# Fitting a nanobody to a Peptidase M15A domain

This site mixes carboxylates, polar amides and exposed backbone with small nonpolar patches. A binder that covers it strips water from the polar groups and has to make up for that loss. The target is a Peptidase M15A C-terminal domain-containing protein from Bacteroidota, and the sequence shown may be one domain of it.

Target sequence: MSKLGTYFTLEELTITNENIDNTPGDLAKQKLKALVKNLLDPVRKMYGFPICVNSGFRTLAVNKAIGGATKPISQHTKGEAADLECADNAKLFYLIRDNFDYDQLIWEEGNNLQPDWVHVSYKTKGNRKQILKFKNKKQVSFTQKLEL

Starting nanobody (VHH): QVQLQESGGGLVQPGSSLRLSCAASGFNFEKSNMHWVRQAPGKGPEWVSIIHPLTGTTNYATSVKGRFSISRDNPSKTLYLQMNSLRPEDSAVYYCARRNHGYKGKLLGGGYDYRGQGTQVTVSS

Here is the predicted structure of the unmutated complex.
Amino acid sequence: MSKLGTYFTLEELTITNENIDNTPGDLAKQKLKALVKNLLDPVRKMYGFPICVNSGFRTLAVNKAIGGATKPISQHTKGEAADLECADNAKLFYLIRDNFDYDQLIWEEGNNLQPDWVHVSYKTKGNRKQILKFKNKKQVSFTQKLEL
Amino acid sequence: QVQLQESGGGLVQPGSSLRLSCAASGFNFEKSNMHWVRQAPGKGPEWVSIIHPLTGTTNYATSVKGRFSISRDNPSKTLYLQMNSLRPEDSAVYYCARRNHGYKGKLLGGGYDYRGQGTQVTVSS
């Protein structure tokens, strides 16, 4: 077990269900430590409830196997990103949007009320604070529309 | 090939308990977030619960928190849902599901790439 901060371990941030080696190199480990200390831990503390990591670091091979972004290459391959879910993904999304410095914050799938998961990325410099929404694996306009 | 098989559903009275099981094969179950999802007639899928494969961290929908308990046994590749204090609004087909982290393959609604055939839970007086 390799703690990267108070609430997150290297093991959970490198998990993959692909049968492919997903060992991060030293630079990616440093990026994951920065992501945890500067974003994920503070977010977890403020949210106040458990947060599950679906995907963190991906080797290039893992990213390719799951069809992850290549143009530009996914920030998961740099150790800069994590896909998160919890009991209230929408609350987590807005909490991050309103209170933290991030590079990307993405509302992934779901409906107008709840994403299926939240993608977040962090860089020590040059954070874009970019907000995106994906539906059916395609970028769409962010909307507040209710789906009843 | 990925297979998920739910069991343990039935017709019960309000206040009863049921324990659902899900047998998994054909993938790295021990490295996958696993979910319970339910779908009532005429409604879309409703997320119920998640359990993390390494940390054992669990989360629940507000509608079931305090009444339902998710668990897993990685050696037997089995996922469980203990449902206590069942209510008529818990009536649904219950599915175990694996979260889709890839952009390959089909989305099955709710961001899952695989789910089982489901097991029916009916809570009726």

All structures here are modelled, and every binding outcome is computed from them rather than measured. Each variant is built on, and compared with, the best design so far, called the template. Numbering is sequential along each chain, with no antibody scheme. Target residues are always marked as such; all others belong to the nanobody, whose binding loops are CDR1, CDR2 and CDR3.

## The CDR3 flank and the polar face of CDR1

Problem: What does G110S, which adds a small hydroxyl side chain to CDR3, do?

Solution: G110S is predicted to leave binding about the same. Glycine and serine both only graze target D116. R99 gains packing against target E85 and a salt bridge to target D116, but these bring no clear benefit, so the starting design remains the template.

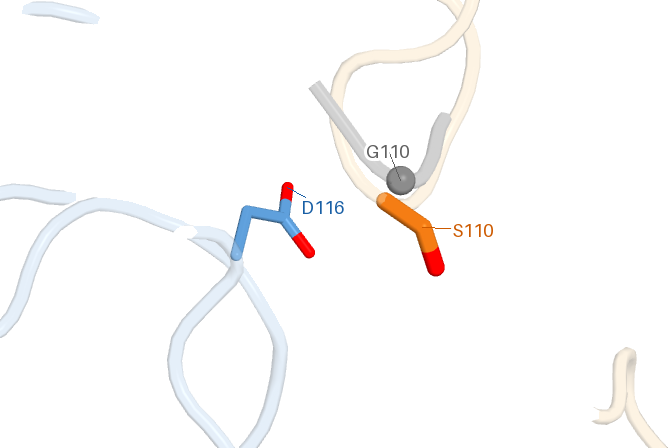
G110S near target D116, with the old side chain gray, the new one orange and target residues blue. Each close-up shows one of several predicted models, with close polar atoms joined by dashes; some don't hold up in repeat predictions, and the text doesn't count them.

Problem: How does CDR1 respond when two neighbors trade side chains in S32N and N33S?

Solution: The pair gives a large predicted loss. In the template, S32 hydrogen-bonds to target N17 and N33 to target N54. The variant cannot be placed reliably on the target. These bonds may depend on side-chain length, though neither edit can be blamed separately.

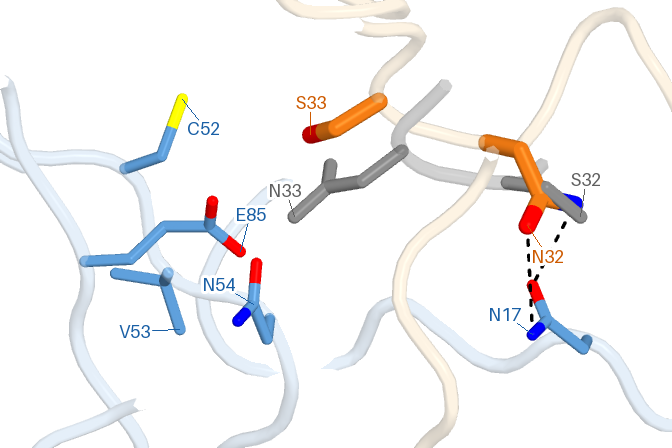
S32N and N33S with target N17, C52, V53, N54 and E85.

## Around the target's strands

Problem: What follows from I50H, which replaces a branched hydrocarbon in CDR2 with an imidazole ring?

Solution: I50H is expected to enhance affinity greatly. Isoleucine rests against target C52 and E85; histidine keeps both contacts and adds target C86. A flat, polar ring plausibly suits a surface beside a carboxylate better than a hydrocarbon does. Although N59 loses its hydrogen bond to the backbone of target P50, this variant becomes the template.

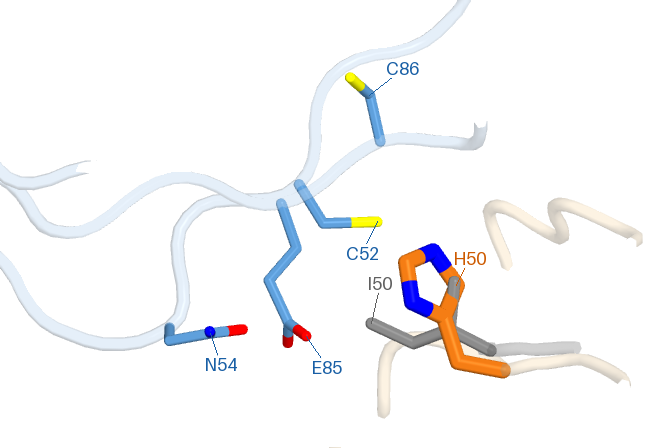
I50H with target C52, N54, E85 and C86.

Problem: What happens when L54F in CDR2 is combined with R99N in CDR3?

Solution: This variant is expected to be a much weaker binder. Phenylalanine lies against target E11 and E12, as leucine does. R99 forms a salt bridge with target E85 and a hydrogen bond to the backbone of target D116, whereas N99 hydrogen-bonds to target N17, N54 and E85. H50 also loses its packing against target E85. Neutral hydrogen bonds may be a poor substitute for the charge pair, but the two edits are not separated.

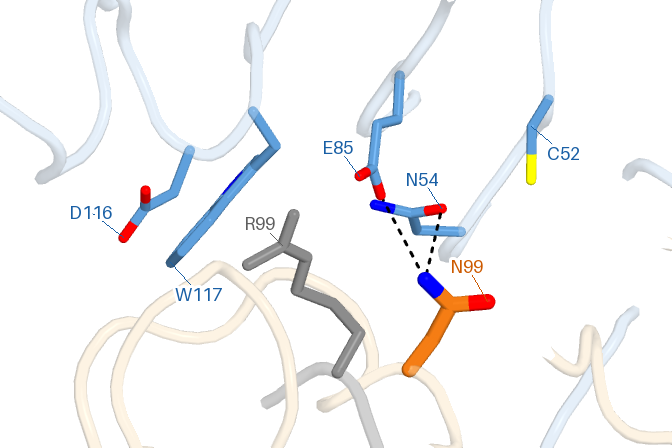
R99N with target C52, N54, E85, D116 and W117.

Problem: How do the CDR2 edits T55H and N59I fare together?

Solution: They are predicted to impair binding. T55 only brushes target E12, while H55 hydrogen-bonds to it, as H52 now does too. I59 keeps the asparagine's packing against target C86 and A87. The contacts do not explain the loss, and both edits are dropped.

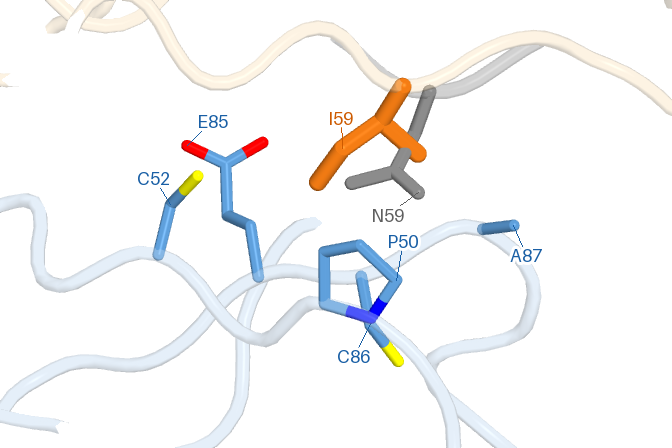
N59I with target P50, C52, E85, C86 and A87.

Problem: What does R99H do on its own in CDR3?

Solution: R99H is expected to reduce affinity sharply. Arginine links the carboxylate of target E85 with the backbone of target D116, and with histidine no dependable binding pose emerges. Shorter and mostly uncharged at neutral pH, histidine probably cannot do the same job.

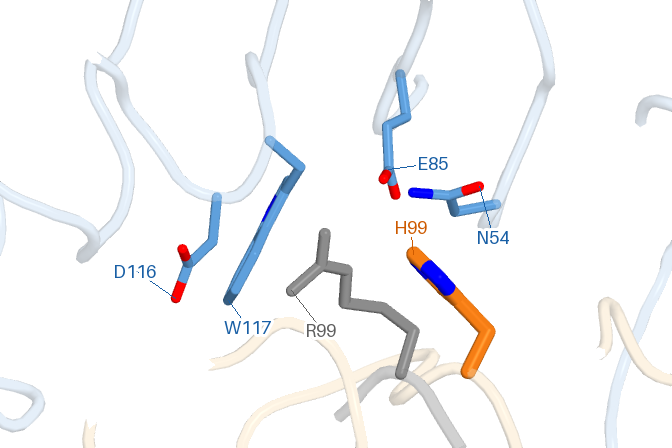
R99H with target N54, E85, D116 and W117.

## The rim of the site

Problem: What comes of pairing N28D in CDR1 with K106R in CDR3?

Solution: The result is a predicted loss. N28 hydrogen-bonds to the backbone of target N17, but D28 makes no lasting contact, and S32 loses its own bond to target N17. Meanwhile R106 forms a salt bridge with target E109, where lysine only skimmed target K137. The disturbance in CDR1 may outweigh the new charge pair.

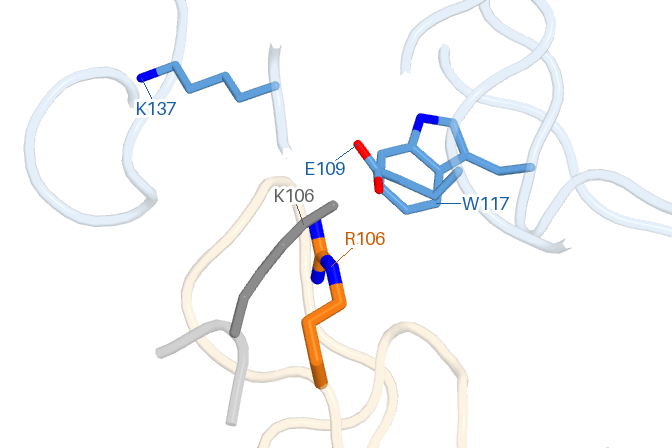
K106R with target E109, W117 and K137.

Problem: How does L54T, a smaller and more polar side chain in CDR2, affect the design?

Solution: L54T is predicted to impair binding severely. Leucine sits against target E11 and E12 on a helix, while threonine hardly reaches target E11 and I15. Glutamate has a nonpolar stem beneath its charge, and leucine probably covers such surface in a way that the shorter threonine cannot.

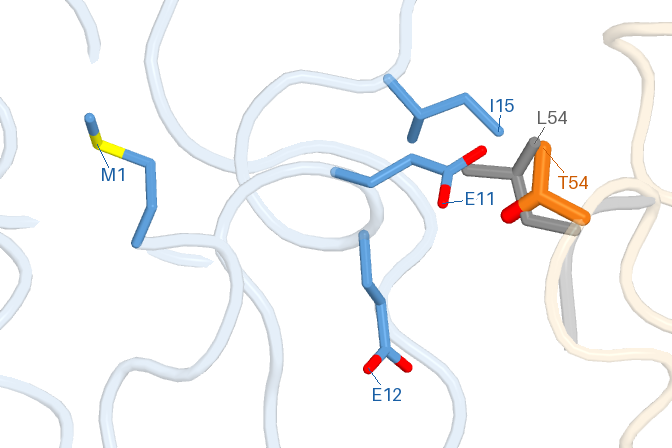
L54T with target M1, E11, E12 and I15.

Problem: What is the effect of L54G in CDR2 together with K106P in CDR3?

Solution: A much weaker binder is expected. G54 gives up leucine's packing against target E11 and E12, keeping only a faint touch on the former. P106, like lysine, makes little contact with target K137. Lost packing would agree with L54T, although both edits also alter backbone flexibility and either could contribute.

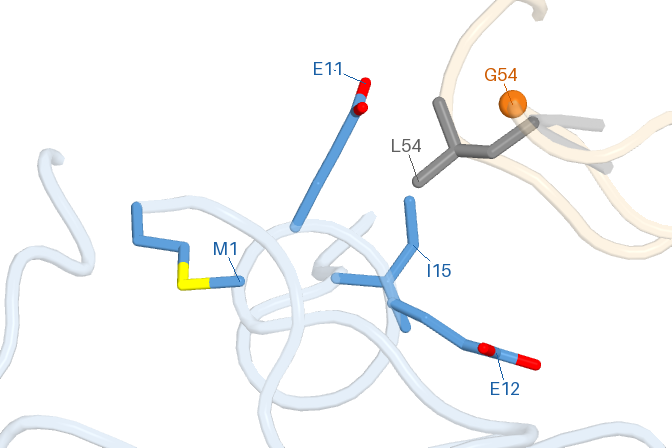
L54G with target M1, E11, E12 and I15.

Problem: What does the CDR3 edit K106R do by itself?

Solution: K106R leaves predicted affinity essentially unchanged and is not kept. Lysine grazes target K137, and arginine finds no stable partner, though H101 gains a hydrogen bond to the backbone of target N54. The salt bridge to target E109 does not recur. This points to N28D as the likelier cause of the loss when the two were paired.

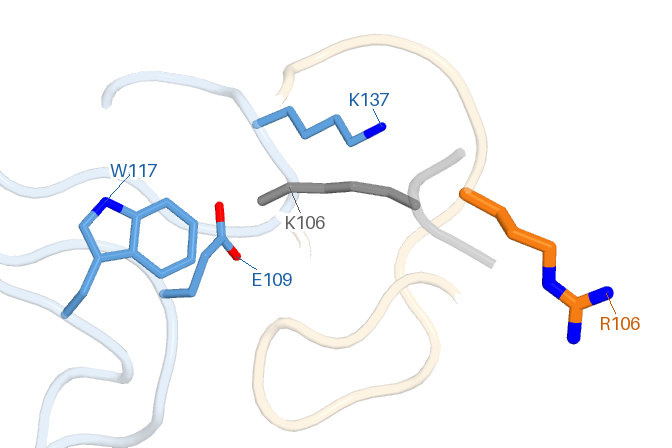
K106R with target E109, W117 and K137.

## Along the target's asparagines and neighboring helix

Problem: What happens with two new lysines, N28K in CDR1 and H101K in CDR3?

Solution: Together they are predicted to improve binding. Position 28 trades a hydrogen bond to the backbone of target N17 for packing against target N17 and N19 and a hydrogen bond to the latter. H101 hydrogen-bonds to target N17; K101 lies along that residue, bonds to both the backbone and side chain of target N54, and reaches target R58 through its own backbone.

Elsewhere, N100 gains a backbone bond to target N54 as N33 loses its bond there, and Y103 exchanges packing against target G67 and G68 for a bond to target E109. Lysine's long stem and hydrogen-donating tip seem to suit these amides. Neither edit earns the credit alone, and both join I50H in the template.

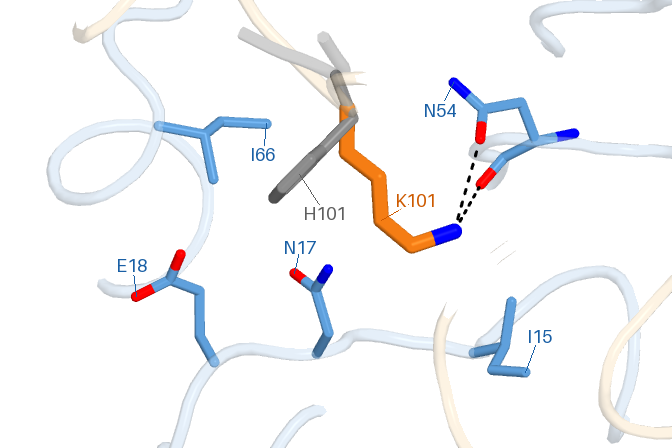
H101K with target I15, N17, E18, N54 and I66.

Problem: How does CDR3 take K104V, a change from long and charged to short and branched?

Solution: K104V is expected to reduce affinity. Both residues contact target I66, but only lysine makes the backbone-to-backbone hydrogen bond with it. N100 and K101 also each lose a bond to target N54. Valine branches close to the main chain and may shift the loop's shape.

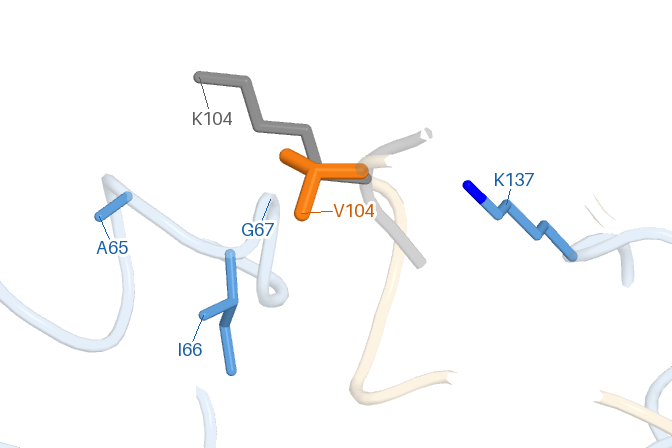
K104V with target A65, I66, G67 and K137.

Problem: What do K28G and N33D do together in CDR1?

Solution: They bring a large predicted loss. In the template, K28 engages target N17 and N19, while N33 sits loosely beside target C52, V53, N54 and E85. The variant has no trustworthy pose. Glycine removes the lysine side chain, and aspartate may be repelled by target E85, but their shares are unknown.

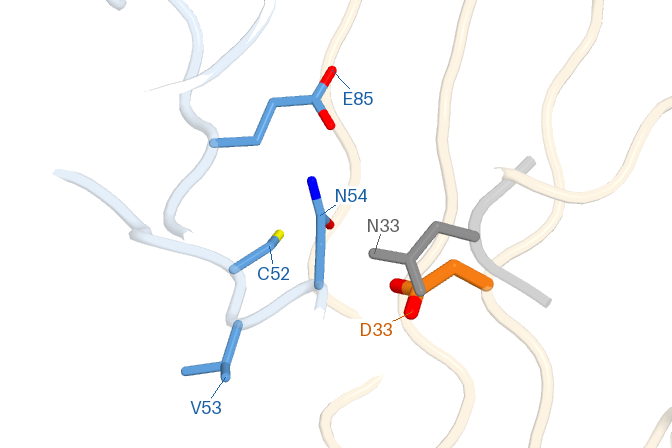
N33D with target C52, V53, N54 and E85.

Problem: What follows from reversing a CDR1 charge with K28D?

Solution: K28D is expected to make a far weaker binder. Lysine's packing and its hydrogen bond to target N19 disappear, leaving aspartate in slight contact with target N17. N100 and K101 also lose their bonds to target N54. As with N28D, a short acid seems ill suited here, perhaps because target E18 is nearby.

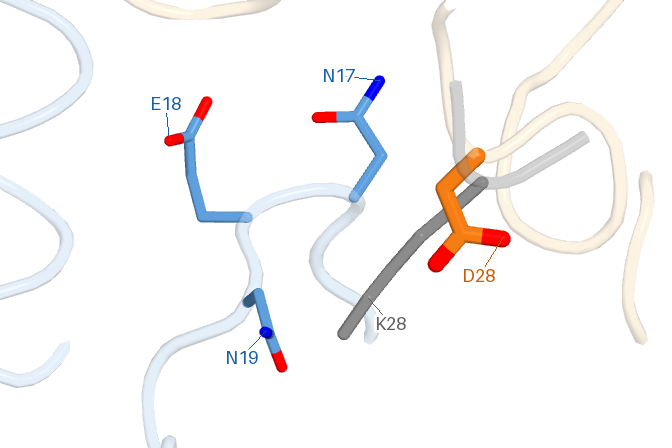
K28D with target N17, E18 and N19.

Problem: What does G102M, which gives a CDR3 glycine a long nonpolar side chain, do?

Solution: G102M is predicted to impair binding greatly. Methionine, like glycine, scarcely meets target I66. Meanwhile K31 loses its packing against target I15, K101 its packing against target N17, and N100 its backbone bond to target N54. The loop may need glycine's small size or flexibility to position its neighbors.

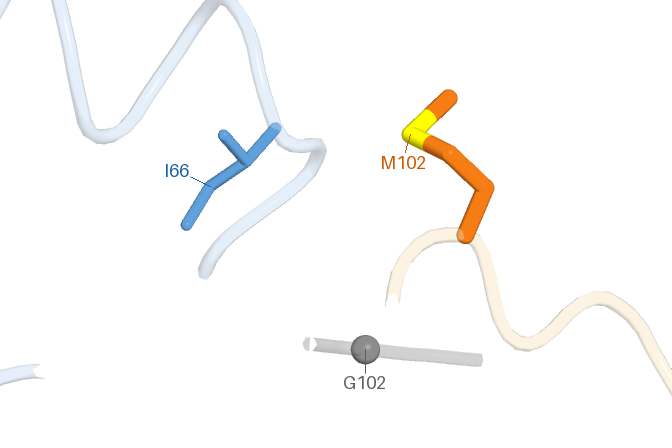
G102M beside target I66, with the old binder laid onto the new pose.

## The acidic patch facing CDR3

Problem: How do the nonpolar CDR3 edits R99L and G109A fare?

Solution: Affinity is expected to fall steeply. R99 contacts target N54, E85 and D116, whereas G109 has no regular partner. The variant cannot be positioned with confidence. Leucine can form neither arginine's salt bridge nor its side-chain hydrogen bonds, which is a plausible cause, though G109A may contribute.

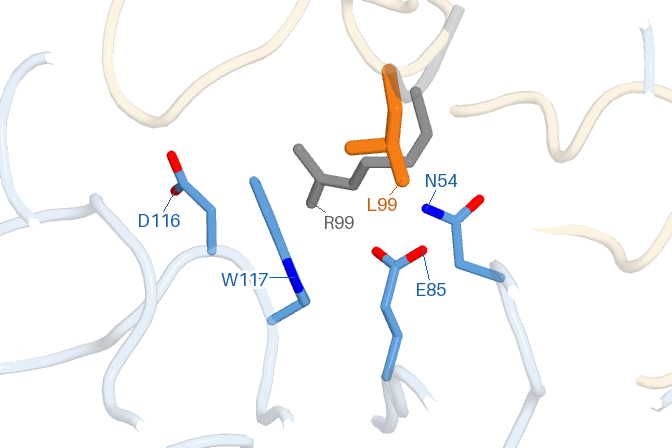
R99L with target N54, E85, D116 and W117, the variant laid onto the template's pose.

Problem: What does R99H do now that the template carries K28 and K101?

Solution: R99H again gives a large predicted loss. Arginine still pairs with target E85 and bonds to the backbone of target D116, and the histidine variant again lacks a reliable pose. The added lysines apparently cannot stand in for a positive charge at this exact spot.

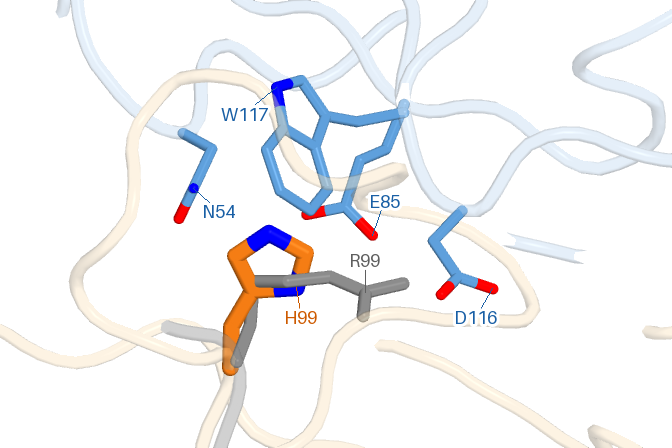
R99H with target N54, E85, D116 and W117, the variant laid onto the template's pose.

Problem: What happens when R99K replaces the guanidinium group with an amine?

Solution: R99K is expected to enhance affinity, and it enters the template. Lysine keeps the packing and salt bridge with target E85 and the hydrogen bond to the backbone of target D116, while shedding arginine's packing against target N54 and D116. A positive charge on a long side chain probably sets it apart from asparagine, histidine and leucine. The contacts alone do not explain its advantage over arginine.

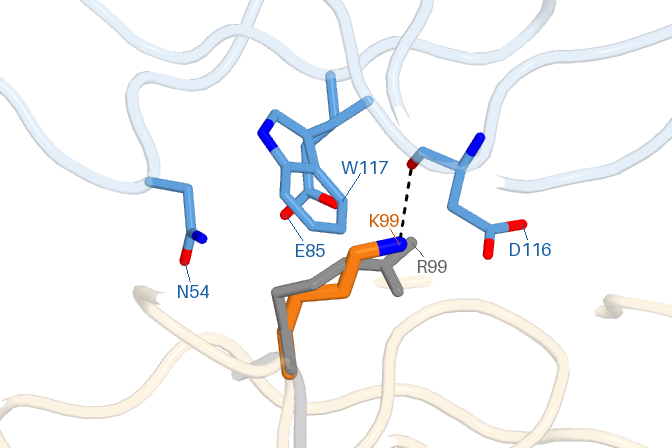
R99K with target N54, E85, D116 and W117.

## The whole interface

The best design carries N28K, I50H, R99K and H101K. It is expected to be a much stronger binder than the starting nanobody, and its interface is modelled with confidence.

Final sequence: QVQLQESGGGLVQPGSSLRLSCAASGFKFEKSNMHWVRQAPGKGPEWVSHIHPLTGTTNYATSVKGRFSISRDNPSKTLYLQMNSLRPEDSAVYYCARKNKGYKGKLLGGGYDYRGQGTQVTVSS

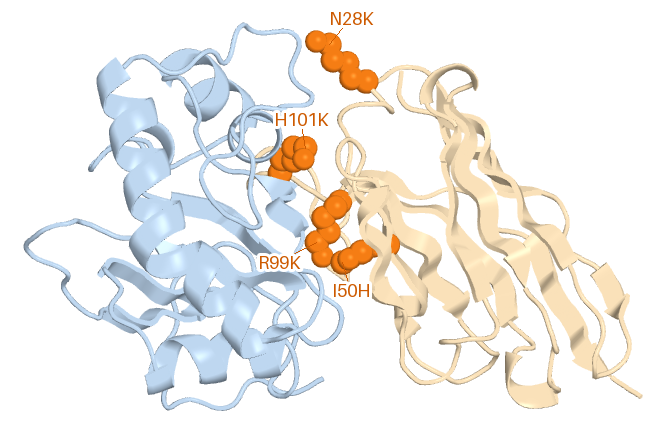
The final complex, with the target pale blue, the binder pale orange and side chains that differ from the start as orange spheres.

The predictions favor a long, positively charged side chain at binder position 99, with lysine ahead of arginine, to link target E85 and the backbone of target D116. They favor histidine at 50 against target C52, E85 and C86, and leucine at 54 against the surface around target E11. Lysines at 28 and 101, introduced as a pair, suit target N17, N19 and N54.

They also favor keeping S32 and N33 as small hydrogen-bonding residues, along with G102 and K104 in the stretch of CDR3 whose backbone meets target I66. They argue against an acid at 28, a small residue at 54 or a neutral one at 99. Extra hydrogen bonds or salt bridges elsewhere do not by themselves ensure a predicted gain.